Changing a nanobody against Helicobacter BKH40_02755

The target is the Helicobacter nucleoid-associated protein BKH40_02755.

Target sequence: MFDPKILQNLMGSVQEQIQNYEDEAKNKVFSTKSGGGLVEVKMNGNGEVIDITIDDELLSDKSSLQVLLISAINEANKEVENLKKESAMSKLKDFNLFT

Starting nanobody, numbered sequentially along the chain: QVQLVESGGGLVQAGGSLRLSCAASGRTFSNFVMGWFRQAQGKEREFVATILTPGGRPYYTNSVKGRFTISRDDATNTVYLQMNSLKPEDTAIYYCAALSIFNGFDFRKAEDYDYWGQGTQVTVSS

Predicted structure:
């Protein structure tokens, strides 16, 4: 028979781990660059953009600015996904470390 | 996939001019940054010029600034390099290259470019 108390405890543990990840992820700040540094996007592990740095040469070149922003933001989003994967793999590794 | 074919190379005297062309075939040109690199004998490929969009600002290595002009025509999938005031130091194989805009990139780094042409020889005699 499935024990409802075990399920309830498991669901509470999962909710706590999600909240802990979100809190920790806000403190992980990284940056991505495009165009060799003409654009830099700073993002946290929750995918929130913290800062954007744009080289003054781009301020009169809208189309190139758009390309470099798209590039840096997409790279930053990939890094957020990598951080999520690394966090999940680290938890699996810690579980298996003593088996 | 993208195929790149360069043309317009050759032998020219110092002070002369050449115009290189690079025709791209395959996928849409608009999703790629286009650039020119060159490789002198015994050296690594070096960045020459790039243009991110048809109407955008071009970027050049310092040694060619003011002498070379890059342009692109996305309607014909062609990128050009107009080379004026050529010097013997410009002697190299010139490569057209394309790189995808969907990830972070450094257009000055050859390793960031996804597609390369076969190259066209430019020889500048003194």
């Amino acid at each position: 028979m499935f024990d409802p108390k075990i399920l309830q405890n498991l669901m509470g543990s999962v909710q706590e781990q999600i909240q802990n990840y979100e809190d920790e992820a806000k403190n992980k700040v990284f940056s991505t660059k495009s165009g060799g540094g003409l654009v830099e996007v700073k993002m946290n592990g929750n995918g929130e953009v913290i800062d954007i740095t744009i080289d003054d040469e781009l301020l009169s070149d809208k189309s190139s600015l758009q390309v470099l922003l798209i590039s840096a933001i997409n790279e930053a989003n990939k890094e957020v996904e990598n951080l999520k994967k690394e966090s999940a793999m680290s938890k699996l590794k810690d579980f298996n470390l003593f088996t | 996939q993208v195929q790149l074919v360069e043309s317009g190379g050759g032998l020219v005297q110092a002070g002369g001019s050449l115009r290189l062309s690079c025709a791209a075939s395959g996928r849409t040109f608009s999703n790629f940054v286009m650039g020119w690199f060159r490789q002198a004998q015994g050296k690594e490929r070096e960045f020459v010029a790039t243009i991110l969009t048809p109407g955008g600002r071009p970027y050049y290595t310092n040694s060619v600034k003011g002498r070379f002009t890059i342009s692109r025509d996305d309607a014909t999938n062609t990128v050009y390099l107009q080379m004026n005031s050529l010097k013997p130091e410009d002697t190299a194989i010139y490569y057209c290259a394309a790189l995808s805009i969907f990830n972070g990139f450094d257009f000055r780094k050859a390793e960031d470019y996804d597609y390369w042409g076969q190259g066209t020889q430019v020889t500048v005699s003194s």

All structures and binding outcomes here are computed predictions, and none is measured in an assay.

Given N103S, the model expects about the same binding as the starting design, which remains the parent (the best design so far). This swaps one small polar side chain in CDR3 for another. Neither sequence is placed reliably on the target, so there are no contacts to compare.

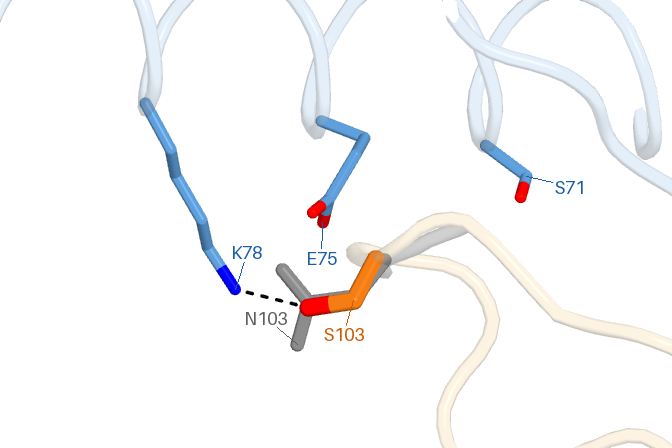
N103S, with the old side chain in gray, the new one in orange, and target Ser71, Glu75 and Lys78 in blue. Each close-up shows one of several predicted models, with close polar atoms joined by dashes; the description keeps to bonds found in a majority of the models.

According to the model, T53V/D106E decreases binding. It replaces a CDR2 hydroxyl with a methyl and lengthens an acidic side chain in CDR3. The pose stays uncertain, so neither change can be singled out.

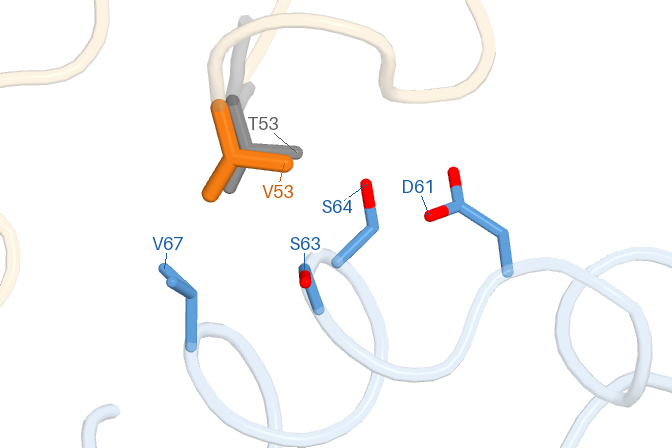
T53V with target Asp61, Ser63, Ser64 and Val67.

I101F/F107A is predicted to be unfavorable for binding. CDR3 gains an aromatic ring at one position and loses one at another, but there is no dependable interface to explain the result.

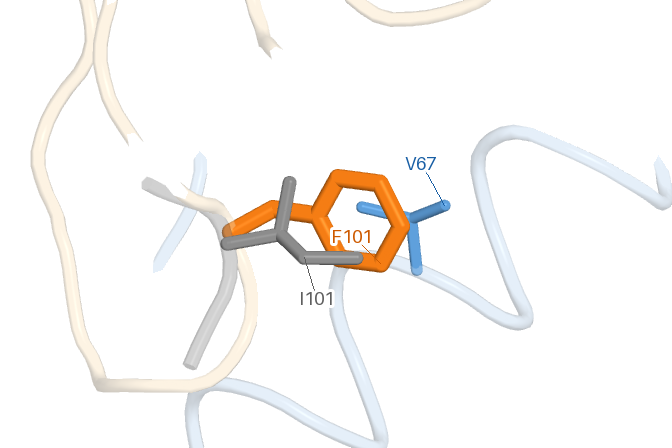
I101F with target Val67.

Against the parent, L52V/G56N ranks lower for predicted binding. Both changes are in CDR2, where they shorten a hydrophobic side chain and replace a flexible glycine. The placement is again unresolved, and so is the cause.

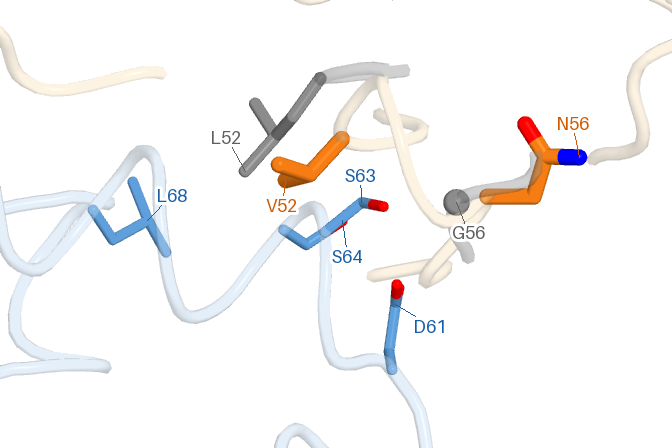
L52V/G56N with target Asp61, Ser63, Ser64 and Leu68.

With I101P/N103H installed, the nanobody is expected to be a better binder, and this variant becomes the parent. CDR3 now takes a definite position on a target helix. Its Pro101 rests against target Val67, while its His103 lies against target Asn74 and makes a backbone hydrogen bond with Ser71. Proline may stiffen the loop while offering a compact nonpolar surface to the valine, and histidine adds a flat ring for packing. The two arrive together, so they share the credit.

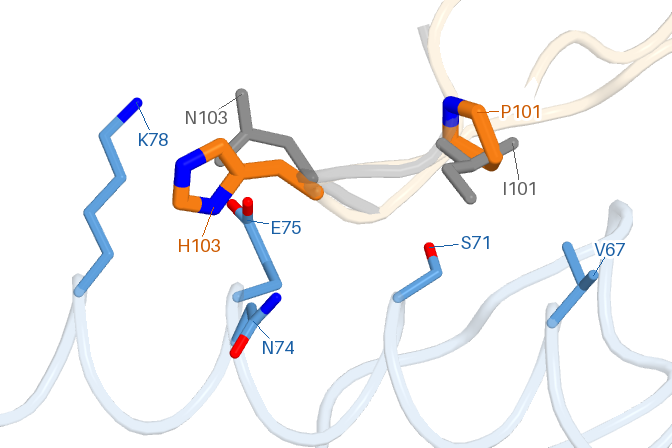
I101P/N103H with target Val67, Ser71, Asn74, Glu75 and Lys78.

For this binder, H103Y/F105S greatly hinders predicted binding. In the parent, CDR3 Phe105 packs against target Leu68 and Ser71, and its main chain hydrogen bonds to that of the target loop at Gly35 and Gly36. The variant has no reliable pose. Serine cannot cover the surface that a phenyl ring does, which is a plausible cause, although this pair alone cannot separate the two changes.

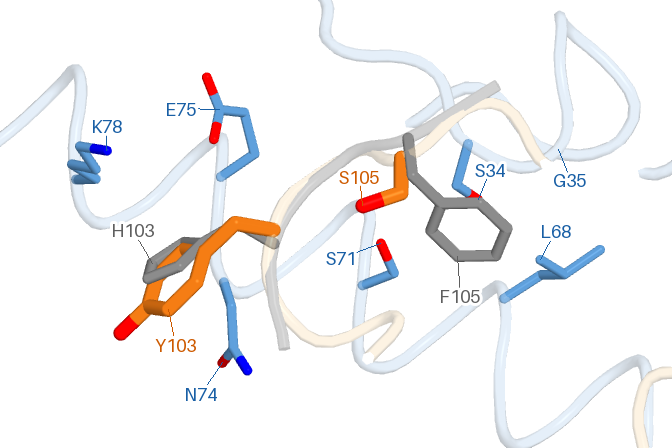
H103Y/F105S with target Gly35, Leu68, Ser71, Asn74 and Lys78.

Given H103Y alone, the model expects improved binding, and the change is carried forward. The nanobody's Tyr103 keeps the contact with target Asn74 and reaches Lys78, one helical turn further along. Its longer aromatic side chain probably suits the aliphatic stretch of the lysine, enough to outweigh the backbone hydrogen bonds to target Ser71 that binder positions 103 and 104 give up. This also points to F105S as the damaging half of the previous variant.

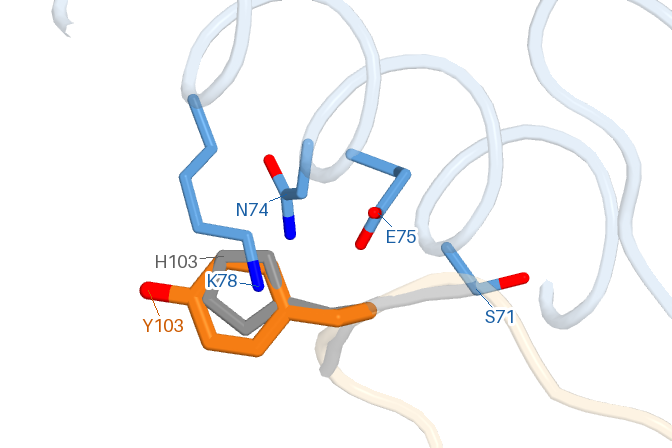
H103Y with target Ser71, Asn74, Glu75 and Lys78.

According to the model, F105Y/D106Y sharply decreases binding. The parent's Phe105 sits against target Val67, Leu68 and Ser71, and its Asp106 against Gly36, but the variant cannot be placed with confidence. A hydroxyl may be unwelcome on that largely nonpolar patch, or a second ring may crowd the target loop.

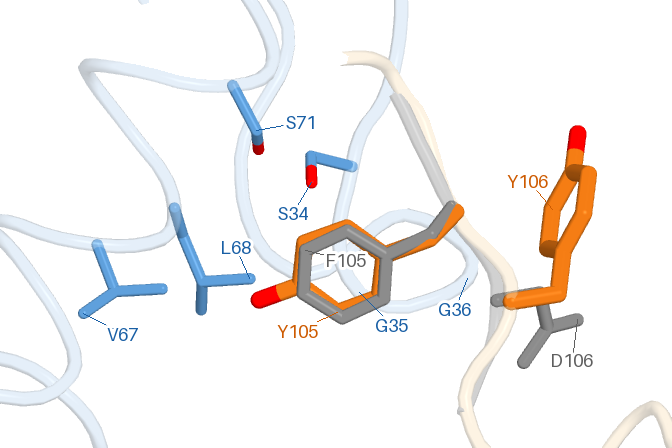
F105Y/D106Y laid onto the parent's pose, with target Gly35, Gly36, Val67, Leu68 and Ser71.

D106S is predicted to be strongly unfavorable. Where the nanobody's Asp106 packs against target Gly36, serine only grazes it, and neighboring Phe105 loses its main-chain hydrogen bond with that glycine. Binder Tyr103 and Gly104 gain backbone hydrogen bonds to target Ser71 without making up the difference. Aspartate seems to help hold this stretch of CDR3 against the target loop, even without a salt bridge to the target.

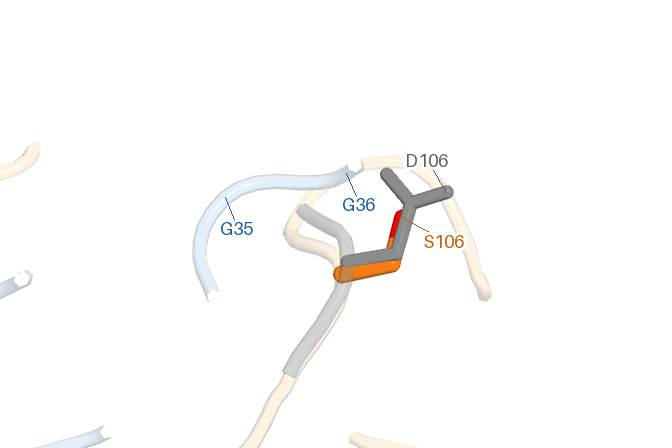
D106S with target Gly35 and Gly36.

Compared with the parent, Y59R/Y103G ranks far lower for predicted binding. In CDR2, Tyr59 packs against target Leu38, whereas Arg59 forms salt bridges with target Glu57 and Asp61. Binder Thr53 and Arg57 also gain contacts, with target Val67 and Asp61 respectively. In CDR3, Gly103 trades the packing on target Asn74 and Lys78 for a backbone hydrogen bond to Ser71, and Gly104 loses its main-chain pairing with that serine. The new charge pairs apparently cannot pay for removing two aromatic rings.

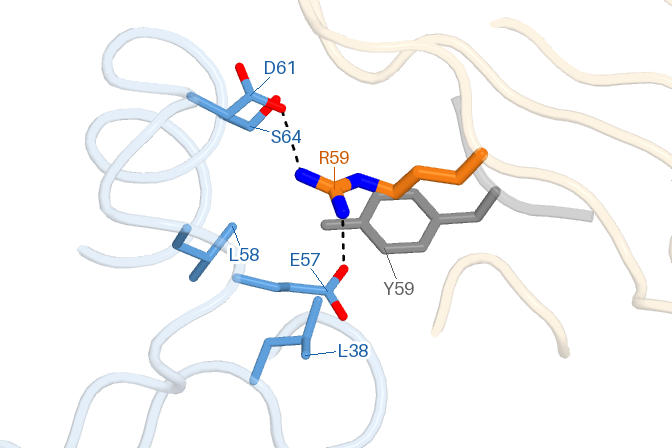
Y59R with target Leu38, Glu57, Leu58, Asp61 and Ser64.

With Y103S installed, the nanobody is expected to be a much poorer binder. Its Ser103 hydrogen bonds to target Lys78, and both it and Gly104 gain backbone hydrogen bonds to target Ser71, but the packing against Asn74 and Lys78 is gone. This single change suggests that covering the helix matters more than adding polar bonds, which must compete with water at a protein surface.

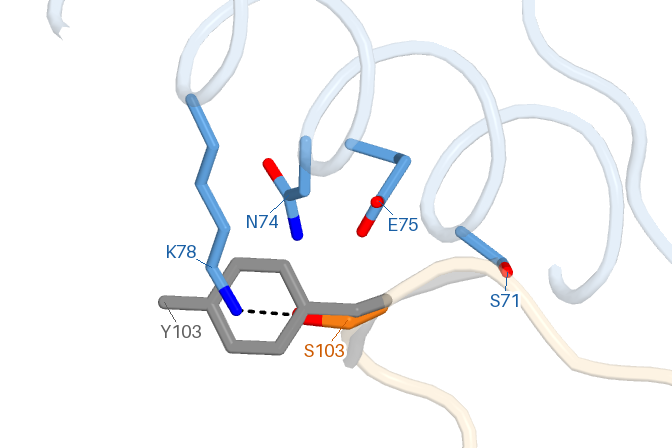
Y103S with target Ser71, Asn74, Glu75 and Lys78.

For this binder, L52W hinders predicted binding. Leu52 in CDR2 sits on target Ser64 and Leu68, and tryptophan keeps both while extending to Leu38. However, binder Phe107 loses its own contact with Leu38, while Phe105 gains a backbone hydrogen bond to target Ser34. The bulky indole may be displacing a neighbor more than adding useful surface.

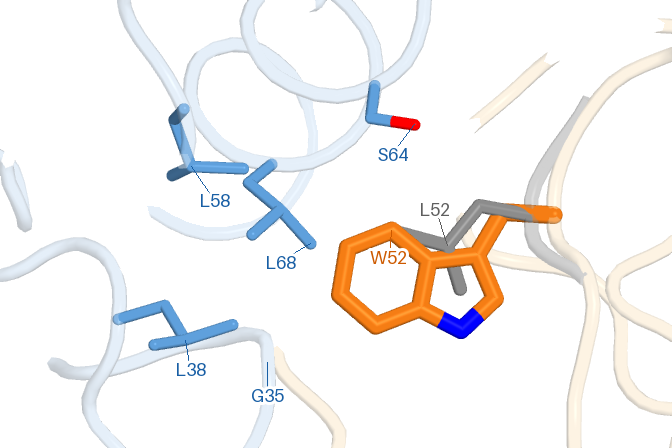
L52W with target Gly35, Leu38, Leu58, Ser64 and Leu68.

Given L52N, the model expects greatly diminished binding. Leucine's contacts with target Ser64 and Leu68 give way to an uncertain pose. Asparagine is close to leucine in size but polar, so the site probably needs a nonpolar partner for Leu68. Together with the tryptophan result, that argues for a medium-sized hydrophobe.

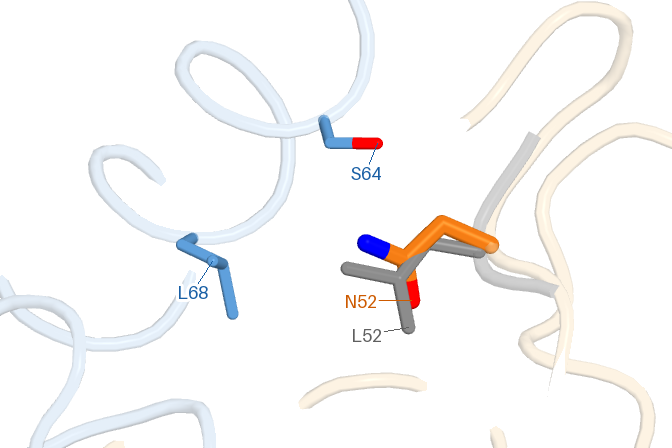
L52N laid onto the parent's pose, with target Ser64 and Leu68.

According to the model, Y103N decreases binding. Restoring the starting residue removes the packing against target Asn74 and Lys78, while binder positions 103 and 104 again pick up backbone hydrogen bonds to target Ser71. The drop is smaller than with serine, a difference the contacts do not explain.

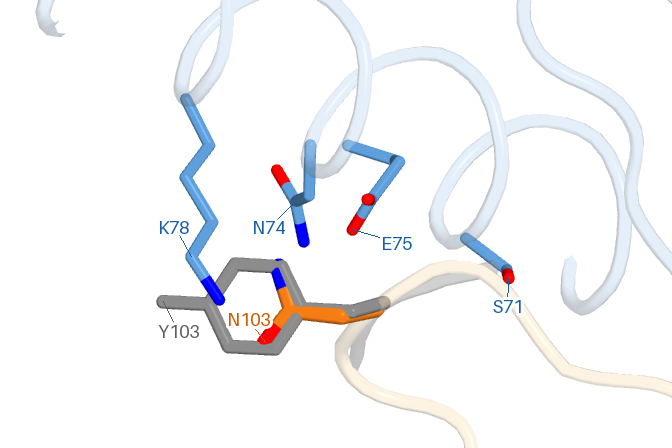
Y103N with target Ser71, Asn74, Glu75 and Lys78.

F29D/Y103A is computed to be highly unfavorable for binding. Position 29 in CDR1 makes no consistent target contact as either residue. Binder Ala103 has a backbone hydrogen bond to target Ser71 but none of tyrosine's packing. That fits the other small replacements at 103, although putting a charge at 29 could also disturb the nanobody's own structure.

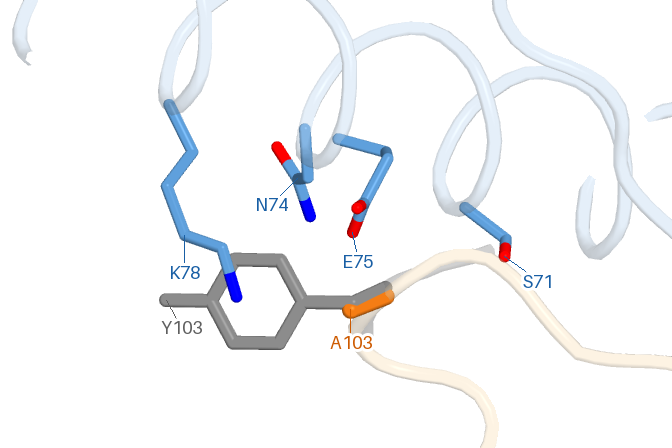
Y103A with target Ser71, Asn74, Glu75 and Lys78.

Set against the parent, G56F/G104H ranks far lower for predicted binding. Gly56 in CDR2 only brushes target Asp61, Ser63 and Ser64, while Gly104 in CDR3 comes close enough for backbone hydrogen bonds with target Ser71 and Glu75. With rings at both positions, the model finds no convincing placement. Either could clash with the target or disfavor a loop shape that glycine allows.

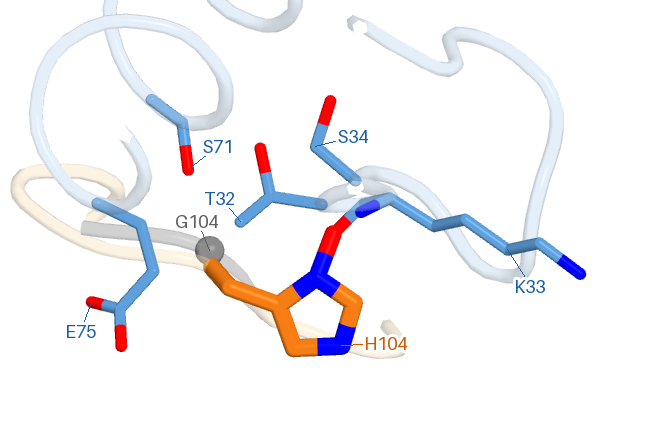
G104H with target Thr32, Lys33, Ser34, Ser71 and Glu75.

With G104A/F107M installed, the nanobody is predicted to be a superior binder, and both changes pass into the parent. Its Ala104 keeps glycine's backbone hydrogen bonds with target Ser71 and Glu75 and adds packing against Ser34 and Glu75. Binder Met107 retains phenylalanine's contact with target Gly35 but not Leu38, and Phe105 exchanges its main-chain bond with target Gly36 for a backbone hydrogen bond to Ser34. The alanine methyl plausibly fills a small gap between the target's strand and helix, but neither change is tested alone.

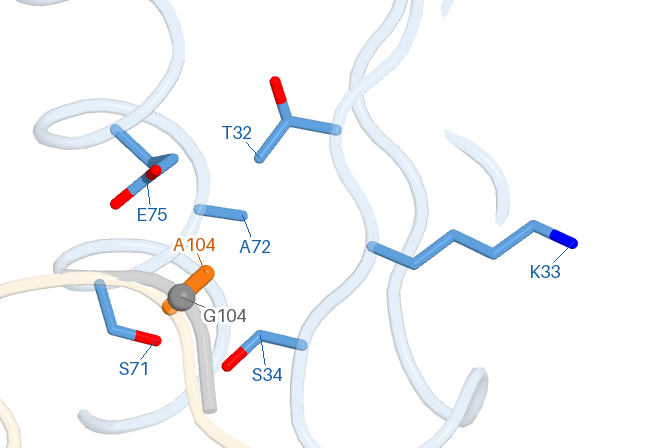
G104A with target Lys33, Ser34, Ser71, Ala72 and Glu75.

For this binder, G56V/F105L severely hinders modelled binding. The parent's Phe105 links target Ser34 and Gly35 to the helix at Val67, Leu68 and Ser71, and the variant has no trustworthy pose. Leucine is hydrophobic but may lack the breadth for that job. A branched valine replacing the nanobody's Gly56, at the edge of the target surface, could also be responsible.

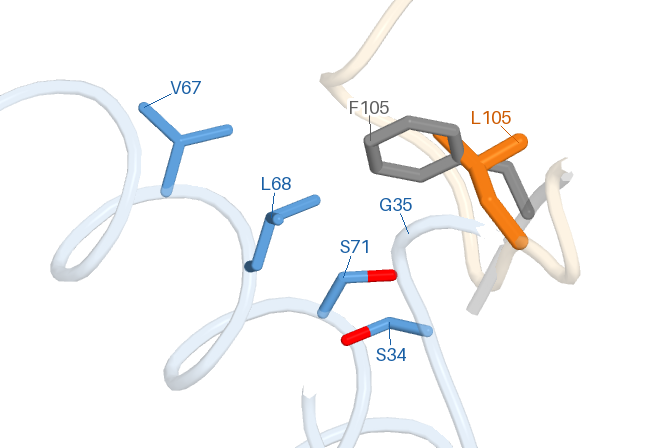
F105L with target Ser34, Gly35, Val67, Leu68 and Ser71.

Given R57I, the model expects essentially unaltered binding, so the parent keeps arginine. Arg57 in CDR2 packs against target Glu57 and forms a salt bridge with it. Isoleucine loses both interactions, but keeps the backbone hydrogen bond to target Asp61 and packs against that residue instead. Either the salt bridge contributes little or the new packing offsets its loss.

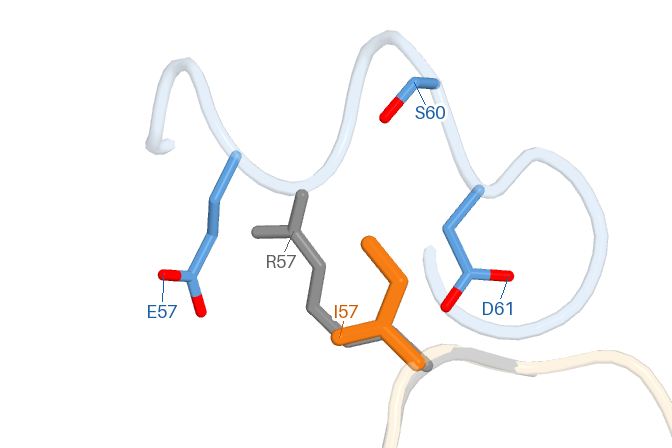
R57I with target Glu57, Ser60 and Asp61.

The best design overall carries I101P/N103Y/G104A/F107M, all in CDR3. It ranks far above the start for predicted binding and has a confidently modelled interface.

Final sequence: QVQLVESGGGLVQAGGSLRLSCAASGRTFSNFVMGWFRQAQGKEREFVATILTPGGRPYYTNSVKGRFTISRDDATNTVYLQMNSLKPEDTAIYYCAALSPFYAFDMRKAEDYDYWGQGTQVTVSS

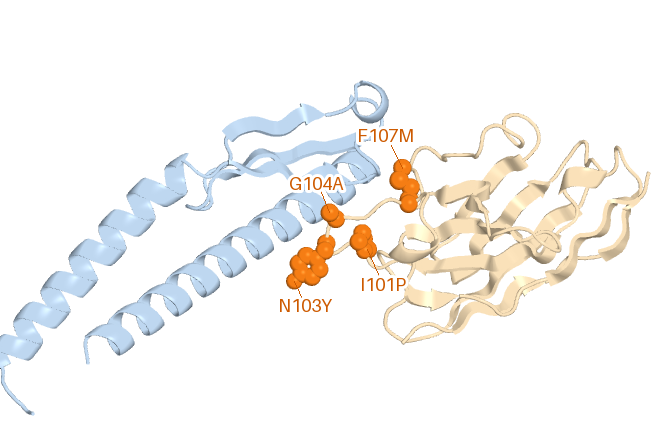
The whole final complex, with the target in pale blue, the nanobody in pale orange and the side chains that differ from the start as orange spheres.

The predictions favor a binder that covers the target helix from Ser63 to Lys78 while also engaging the neighboring Ser34, Gly35 and Gly36. CDR3 carries most of this. The favored arrangement has a compact Pro101 on target Val67, a backbone hydrogen bond from Phe102 to target Asn74, and a large aromatic Tyr103 across target Asn74, Glu75 and Lys78. A small Ala104 fits between strand and helix, Phe105 covers target Val67 and Leu68, and Asp106 and Met107 lie against the target's glycine loop. In CDR2, the model prefers a medium hydrophobe at 52 against target Leu68, with Thr53 hydrogen bonding to target Ser63 and Tyr59 resting on target Leu38 and Glu57. Binder position 57 accepts either arginine or isoleucine.

On the nanobody, the predictions argue against small side chains at 103, polar or very bulky ones at 52, and serine at 106. Replacing Phe105, enlarging Gly56 or putting a ring at 104 also looks risky, though that evidence comes only from paired changes. In these models, extra hydrogen bonds and salt bridges do not make up for giving away Tyr103's packing along the target helix.